Researcher: The target is a DUF4194 domain-containing protein from Micrococcales, possibly a single domain of it: MTASTETSFHHGMEAGPERRPDNTALWDGDTGTLRDASRRALVQLLRGPFLSAERHGHLWAALLNDESEIRSRLADAYLELVVDVESQLAFARNVRVPDTDAPKVMRSHPLTFMDTAMLLHLRQQLLHGDGRERVIVGKDEVADQLQVYRGATDSDPAGFAKRINSSWQKMVTYGILAATSTEDRFEVSAVLSLIFGADEIAAVQAEYRRLAARGTGDAEATAEDVAAHEEEDTA

The starting binder is a nanobody, numbered sequentially along its chain: QVQLQESGGGLVQAGGSLRLSCAASGSSGVILRMGWYRQAPGKQREFVAISPLFLLIYAGSVKGRFTISRDNAKNTVYLQMNSLEPEDTAVYYCNVFQGGQTYWGQGTQVTVSA

Structure prediction before any mutation:
């Protein structure tokens, strides 16, 4: 009798005035308060590099509905949520805490030669489309087009194929490429149009073609390792 | 209409370091891409480093020596230039790509003496 009354008191005070009663538990012992879709949006923001309506339509909707709660969760991880509604794009970035160094959670990604060559090729495919249709590519098709850069990497076929595979997987991981329902058919993200102009493509490609003509691809691996951890403190 | 203000150029001896800054103002949205180009006397403007979103892309001649970084709260991009050589002498321009257009700063002179 008295135990039931005391339990009721403590249960009632636990909720507080601003907490909504909601069944959000997904497993036994789950204390999370976000709905499943909003948790998945939070995870996508933590994994990075971005969340977009184009790539993550239902997560984008969940983010907009629960933005303040998701922003609060990211802040507990020393991350700032950036939402660009015009571009329908969101991402998390490292915070700057006044007078102290905050932990760096998000890392910058220096691109290798092959990563850059592939990225620019994919961006160029968006220019050659009519702007109204999805731009779809296949891995072998892209690898054939990138043969012009073979001199900047290992010249043997196995080494080149390995670099192509590595860069391809990065483009998929980043959301630059997304699998379609058809095997070996991938959609190129329109996000590349937001971050590269046509003149910029030409300038960077000209530099990379010069490097390929010299056969100097091995130097990139060392520079990539040196640069990786400093770029994240630009929050 | 984005406006860009570079600073941090100057004269430095070979082997030295400089840090360039470029602050962007007048943007109506998030700036997703900032970068650095340079133009030496008698040469075409060339790419140095660009940072689209979270990615980092460097020209081969500066990779390992130069580091691009951003302070997104201030819409500011930096270029840390280490191990400077006389061949790095140029006017350094920052740029921003936003809304389908590229915006350029006025440039800052970097001179590296032997």

Where does it sit?

Modeller: Its CDR2 lies along the target's H109 to L111 loop and against a hydrophobic surface that includes F50, F91, I195 and F196. CDR1 and CDR3 share that surface, while the framework reaches a helix carrying the target's acidic E200 and E207. All structures and binding changes here are computed, with none measured.

Researcher: The first round is L56A in CDR2. The leucine rests on the target's S108 and P110 and makes backbone hydrogen bonds with H109 and L111. Does this give a better or a worse binder?

Modeller: A worse one, by prediction. Alanine keeps no steady contact with the target, and the pose shifts. Since even the backbone bonds go, the leucine side chain probably helps hold this stretch against the target loop.

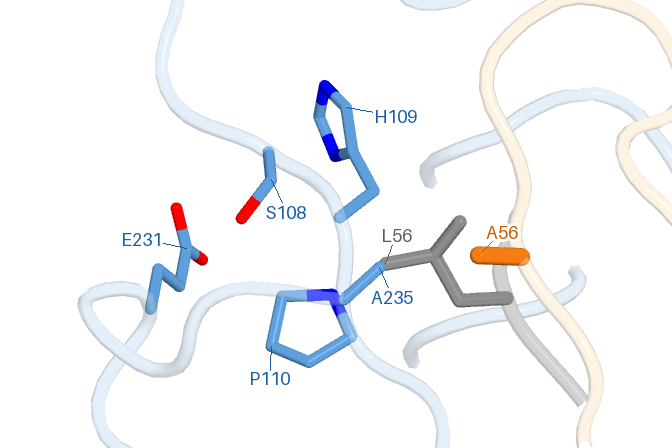
L56A beside the target's S108, H109 and P110, with the old side chain gray, the new one orange and target residues blue. Dashes in these pictures mark polar contacts in a single prediction; the description keeps to bonds found in a majority of the models.

Researcher: Next door, L55 touches the target's L111. Which direction does binding move with L55F?

Modeller: Upward, in the prediction. Phenylalanine keeps L111 and adds the target's H109, L119 and Y174, while the binder's L53 gains I195. The larger ring seems to fill a mostly hydrophobic recess that leucine only partly occupies. This becomes the best design so far.

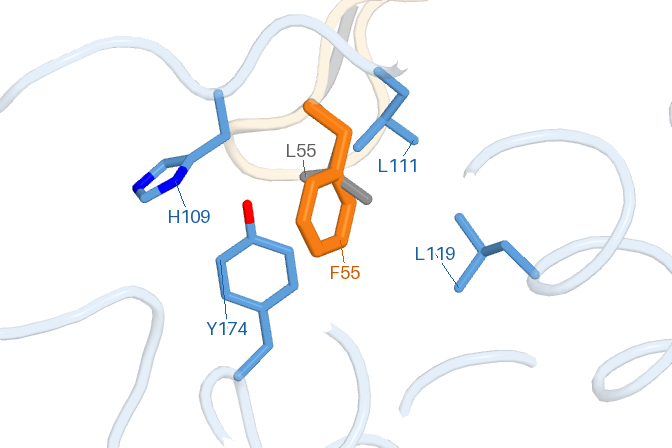
L55F with the target's H109, L111, L119 and Y174.

Researcher: In CDR1, R33 forms a salt bridge with the target's E200. Verdict on R33S?

Modeller: Predicted to be beneficial. Serine gives up the bridge but sits against the target's I195 and hydrogen-bonds to its backbone. The binder's framework residues Y37 and F47 also gain contact with the target's A203, so removing the long arginine may let the surfaces settle closer. S33 joins F55 in the best design so far.

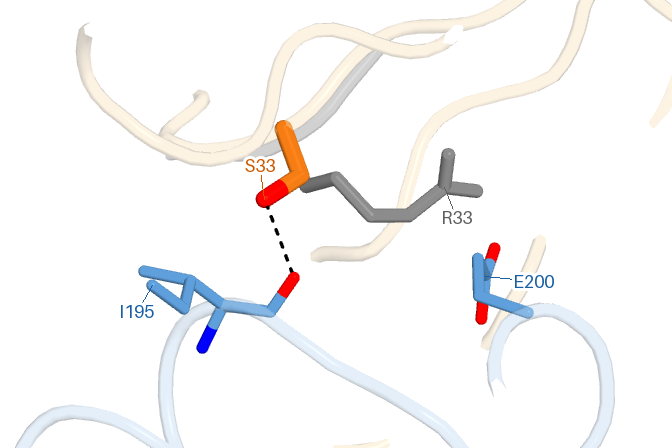
R33S with the target's I195 and E200.

Researcher: Its neighbour L32 lies against the target's L89, F91 and I195. Is the binder better or worse with L32I?

Modeller: Worse, as modelled, so leucine stays. Isoleucine holds F91 and I195 but loses L89. The two are the same size, but isoleucine branches nearer the backbone, which probably costs it the reach across this patch.

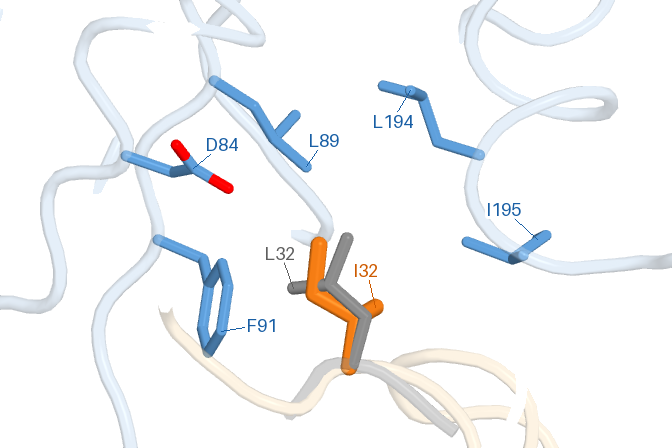
L32I among the target's D84, L89, F91, L194 and I195.

Researcher: L56 now touches the target's S108, H109 and P110 and retains its backbone bonds. Which way does binding go with L56F?

Modeller: Downward, by the computation. The ring meets A228 and E230 near the target's C-terminus instead, and the backbone bonds to H109 and L111 disappear. The binder's F54 also loses its backbone bond to H109, and F55 loses I176 and I195. A poor fit at 56 appears to unsettle its neighbours, and leucine remains.

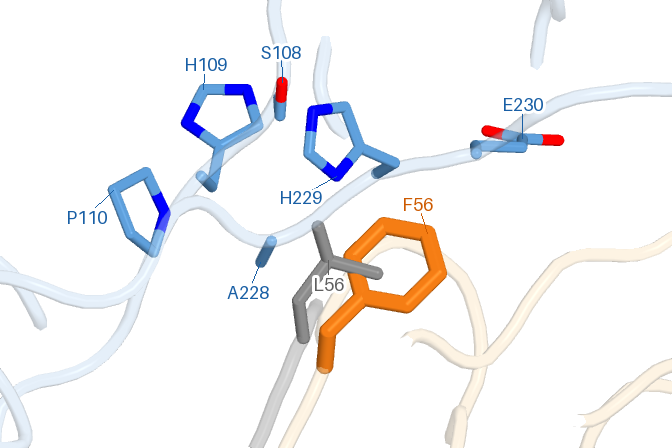
L56F with the target's S108 to P110 and A228 to E230.

Researcher: In CDR3, F97 covers the target's L194 through G197. What is the verdict on F97Y?

Modeller: Neutral, in the prediction. Tyrosine covers the same residues and adds a hydrogen bond to the backbone of the target's S193, while the binder's F55 loses I176. The new bond may only repay the cost of taking a hydroxyl out of water. The best design so far keeps F97.

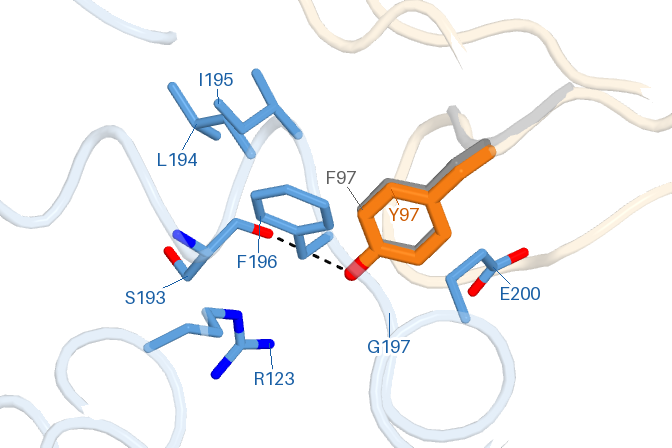
F97Y beside the target's S193 to G197.

Researcher: Also in CDR3, T102 only grazes the target's D199 and E200. Does T102D improve the binder or worsen it?

Modeller: It is predicted to worsen it. Aspartate touches D199, placing a negative charge close to both acids, and the binder's N95 loses a hydrogen bond to E200. Repulsion is the likely cause, and threonine is kept.

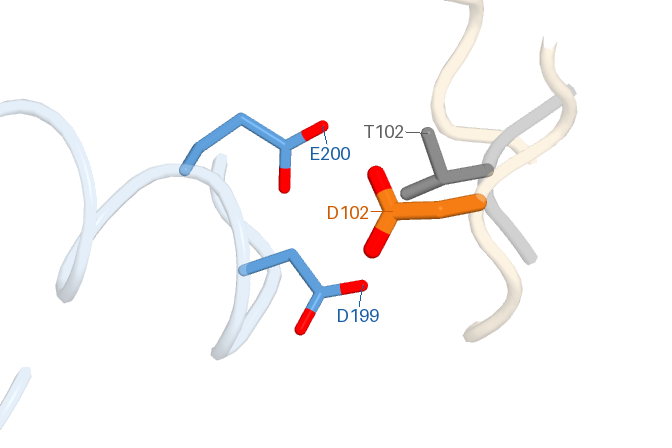
T102D with the target's D199 and E200.

Researcher: Back in CDR2, L53 nestles against the target's F50, F91 and I195. Where does L53P take binding?

Modeller: Downward, as computed, so it is dropped. Proline keeps F91 and I195 but loses F50. The binder's L32 and S33 lose their packing on I195, and F54, though it gains I195, loses its backbone bond to H109. Proline's short reach and constrained backbone probably both disturb the fit.

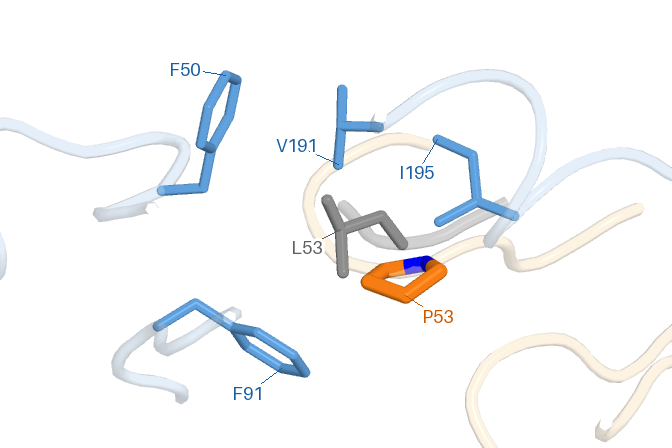
L53P with the target's F50, F91, V191 and I195.

Researcher: This round is L56N, replacing the leucine that lies along the target's S108 to L111. Verdict?

Modeller: Strongly detrimental, by prediction. Asparagine merely brushes S108, H109 and L111, the backbone bonds are gone, and the binder's F55 loses I176 and I195. Although close to leucine in size, it is polar, which suggests that hydrophobic character matters here too. L56 stays.

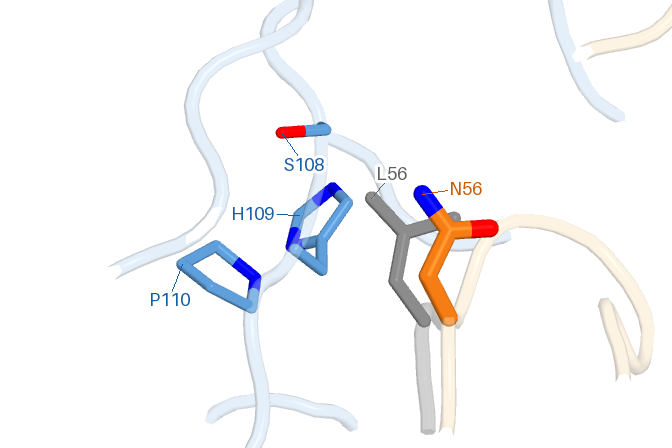
L56N with the target's S108, H109 and P110.

Researcher: And L56W, in place of that same leucine on the target loop: a better binder or a worse one?

Modeller: A far worse one, as modelled, and it is set aside. Tryptophan touches the target's S108, H229 and E230, but the backbone bonds from both 54 and 56 are lost, and F55 again loses I176 and I195. Smaller, polar and aromatic replacements all break the backbone pairing, so it seems to depend on a hydrophobic side chain of leucine's shape.

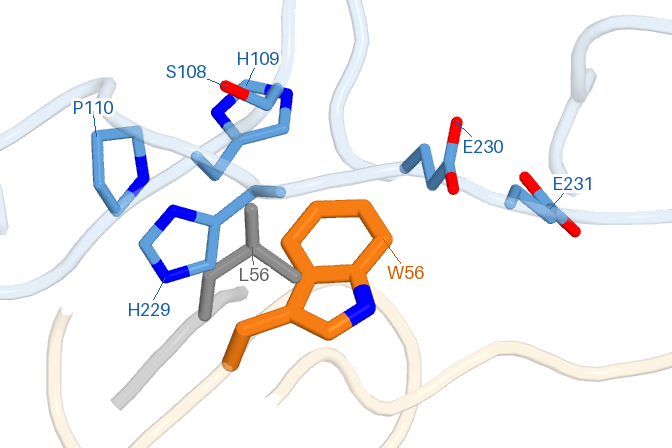
L56W with the target's S108 to P110 and H229 to E231.

Researcher: At the end of CDR2, A59 hardly reaches the target's E207. How does binding move with A59H?

Modeller: It is predicted to stay about flat. Histidine leans on E207 and hydrogen-bonds to it, but at the edge of the site water probably competes well for such a bond. Alanine is retained.

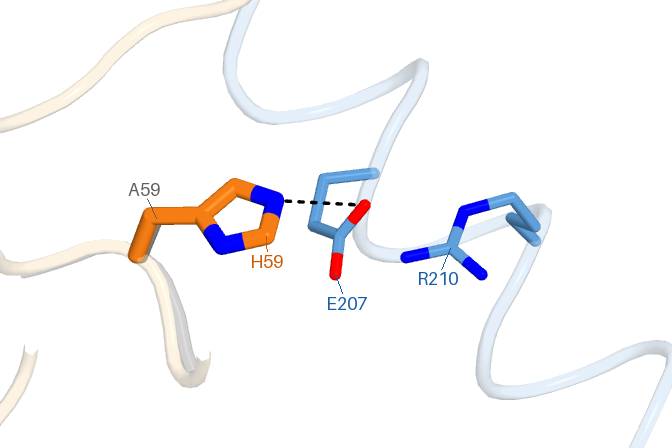
A59H with the target's E207 and R210.

Researcher: The binder's S33 touches the target's I195 and bonds to its backbone. Verdict on S33V?

Modeller: Detrimental, in the computation. Valine still touches I195 but has no hydroxyl for the hydrogen bond, and the binder's F55 loses I176. Taken with the arginine result, this suggests the position suits a side chain that is both small and polar. Serine stays.

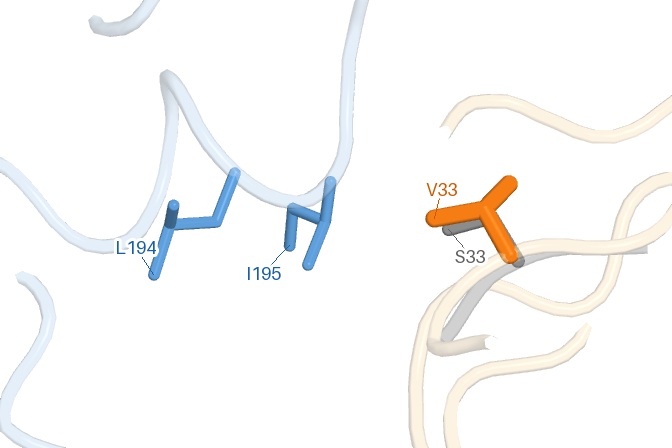
S33V with the target's L194 and I195.

Researcher: F55 currently contacts the target's H109, L111, Y174, I176 and I195. Is the binder better or worse with F55L, now that S33 is present?

Modeller: Worse, by prediction. Leucine keeps only L111 and Y174, and a new contact between the binder's F54 and Y174 evidently does not compensate. The ring is favored with either residue at 33, probably because it fills the recess, and it remains.

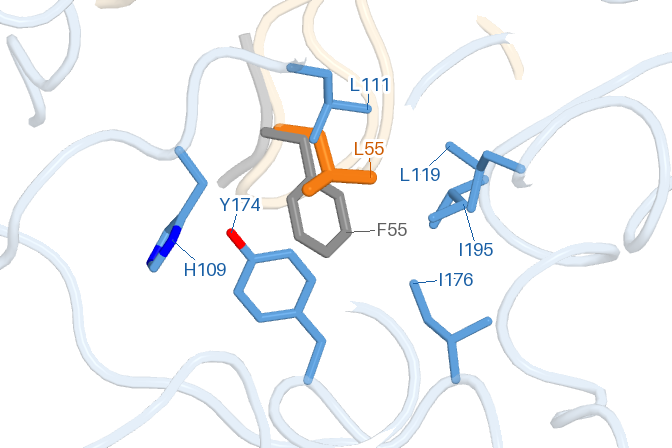
F55L among the target's H109, L111, L119, Y174, I176 and I195.

Researcher: P52 in CDR2 sits on the target's I195 and F196. Which direction does binding take with P52L?

Modeller: Upward, as modelled. Leucine keeps both and extends to the target's E200. The binder's I50 also gains E200, and T102 now touches and hydrogen-bonds to D199. Against that, S33 loses its packing on I195, I57 loses F196, and N95 loses its bond to E200. The longer side chain may fill the space better, though these mixed changes do not settle the reason. The replacement is carried forward.

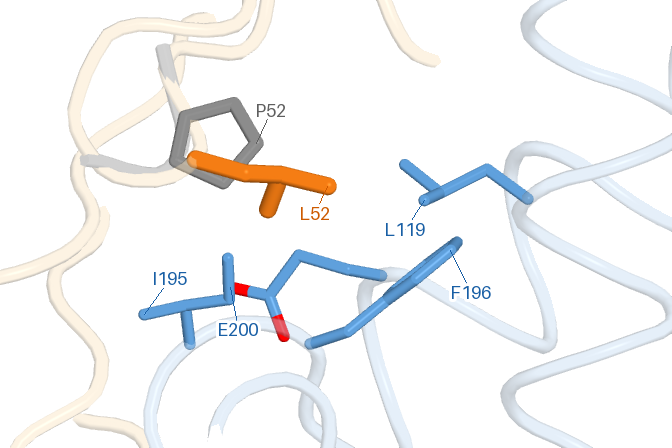
P52L with the target's L119, I195, F196 and E200.

Researcher: Which design comes out best overall?

Modeller: The one combining R33S, P52L and L55F. It is predicted to bind far better than the start, and its modelled interface is a confident one. Its sequence is: QVQLQESGGGLVQAGGSLRLSCAASGSSGVILSMGWYRQAPGKQREFVAISLLFFLIYAGSVKGRFTISRDNAKNTVYLQMNSLEPEDTAVYYCNVFQGGQTYWGQGTQVTVSA

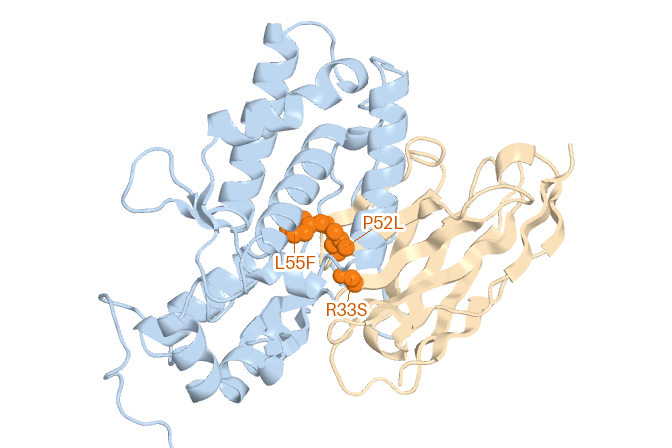
The final complex, with the target pale blue, the binder pale orange and the side chains that differ from the start as orange spheres.

Researcher: What does this target want from a binder?

Modeller: The predictions favor a hydrophobic CDR2 paired by backbone hydrogen bonds with the target's H109 and L111. That means leucine at binder position 56, phenylalanine at 55 to fill the recess by the target's L111 and Y174, leucine at 53 to reach F50, and leucine at 52 over I195 and F196. In CDR1 they favor leucine at 32, reaching the target's L89, and serine at 33, bonded to the I195 backbone. Either phenylalanine or tyrosine serves at 97.

They disfavor small, polar or aromatic replacements at 56, proline at 53, isoleucine at 32, arginine or valine at 33, and an acid at 102 beside the target's D199 and E200. Extra hydrogen bonds from 59 or 97 bring no clear predicted gain, so close hydrophobic fit and intact backbone pairing come first.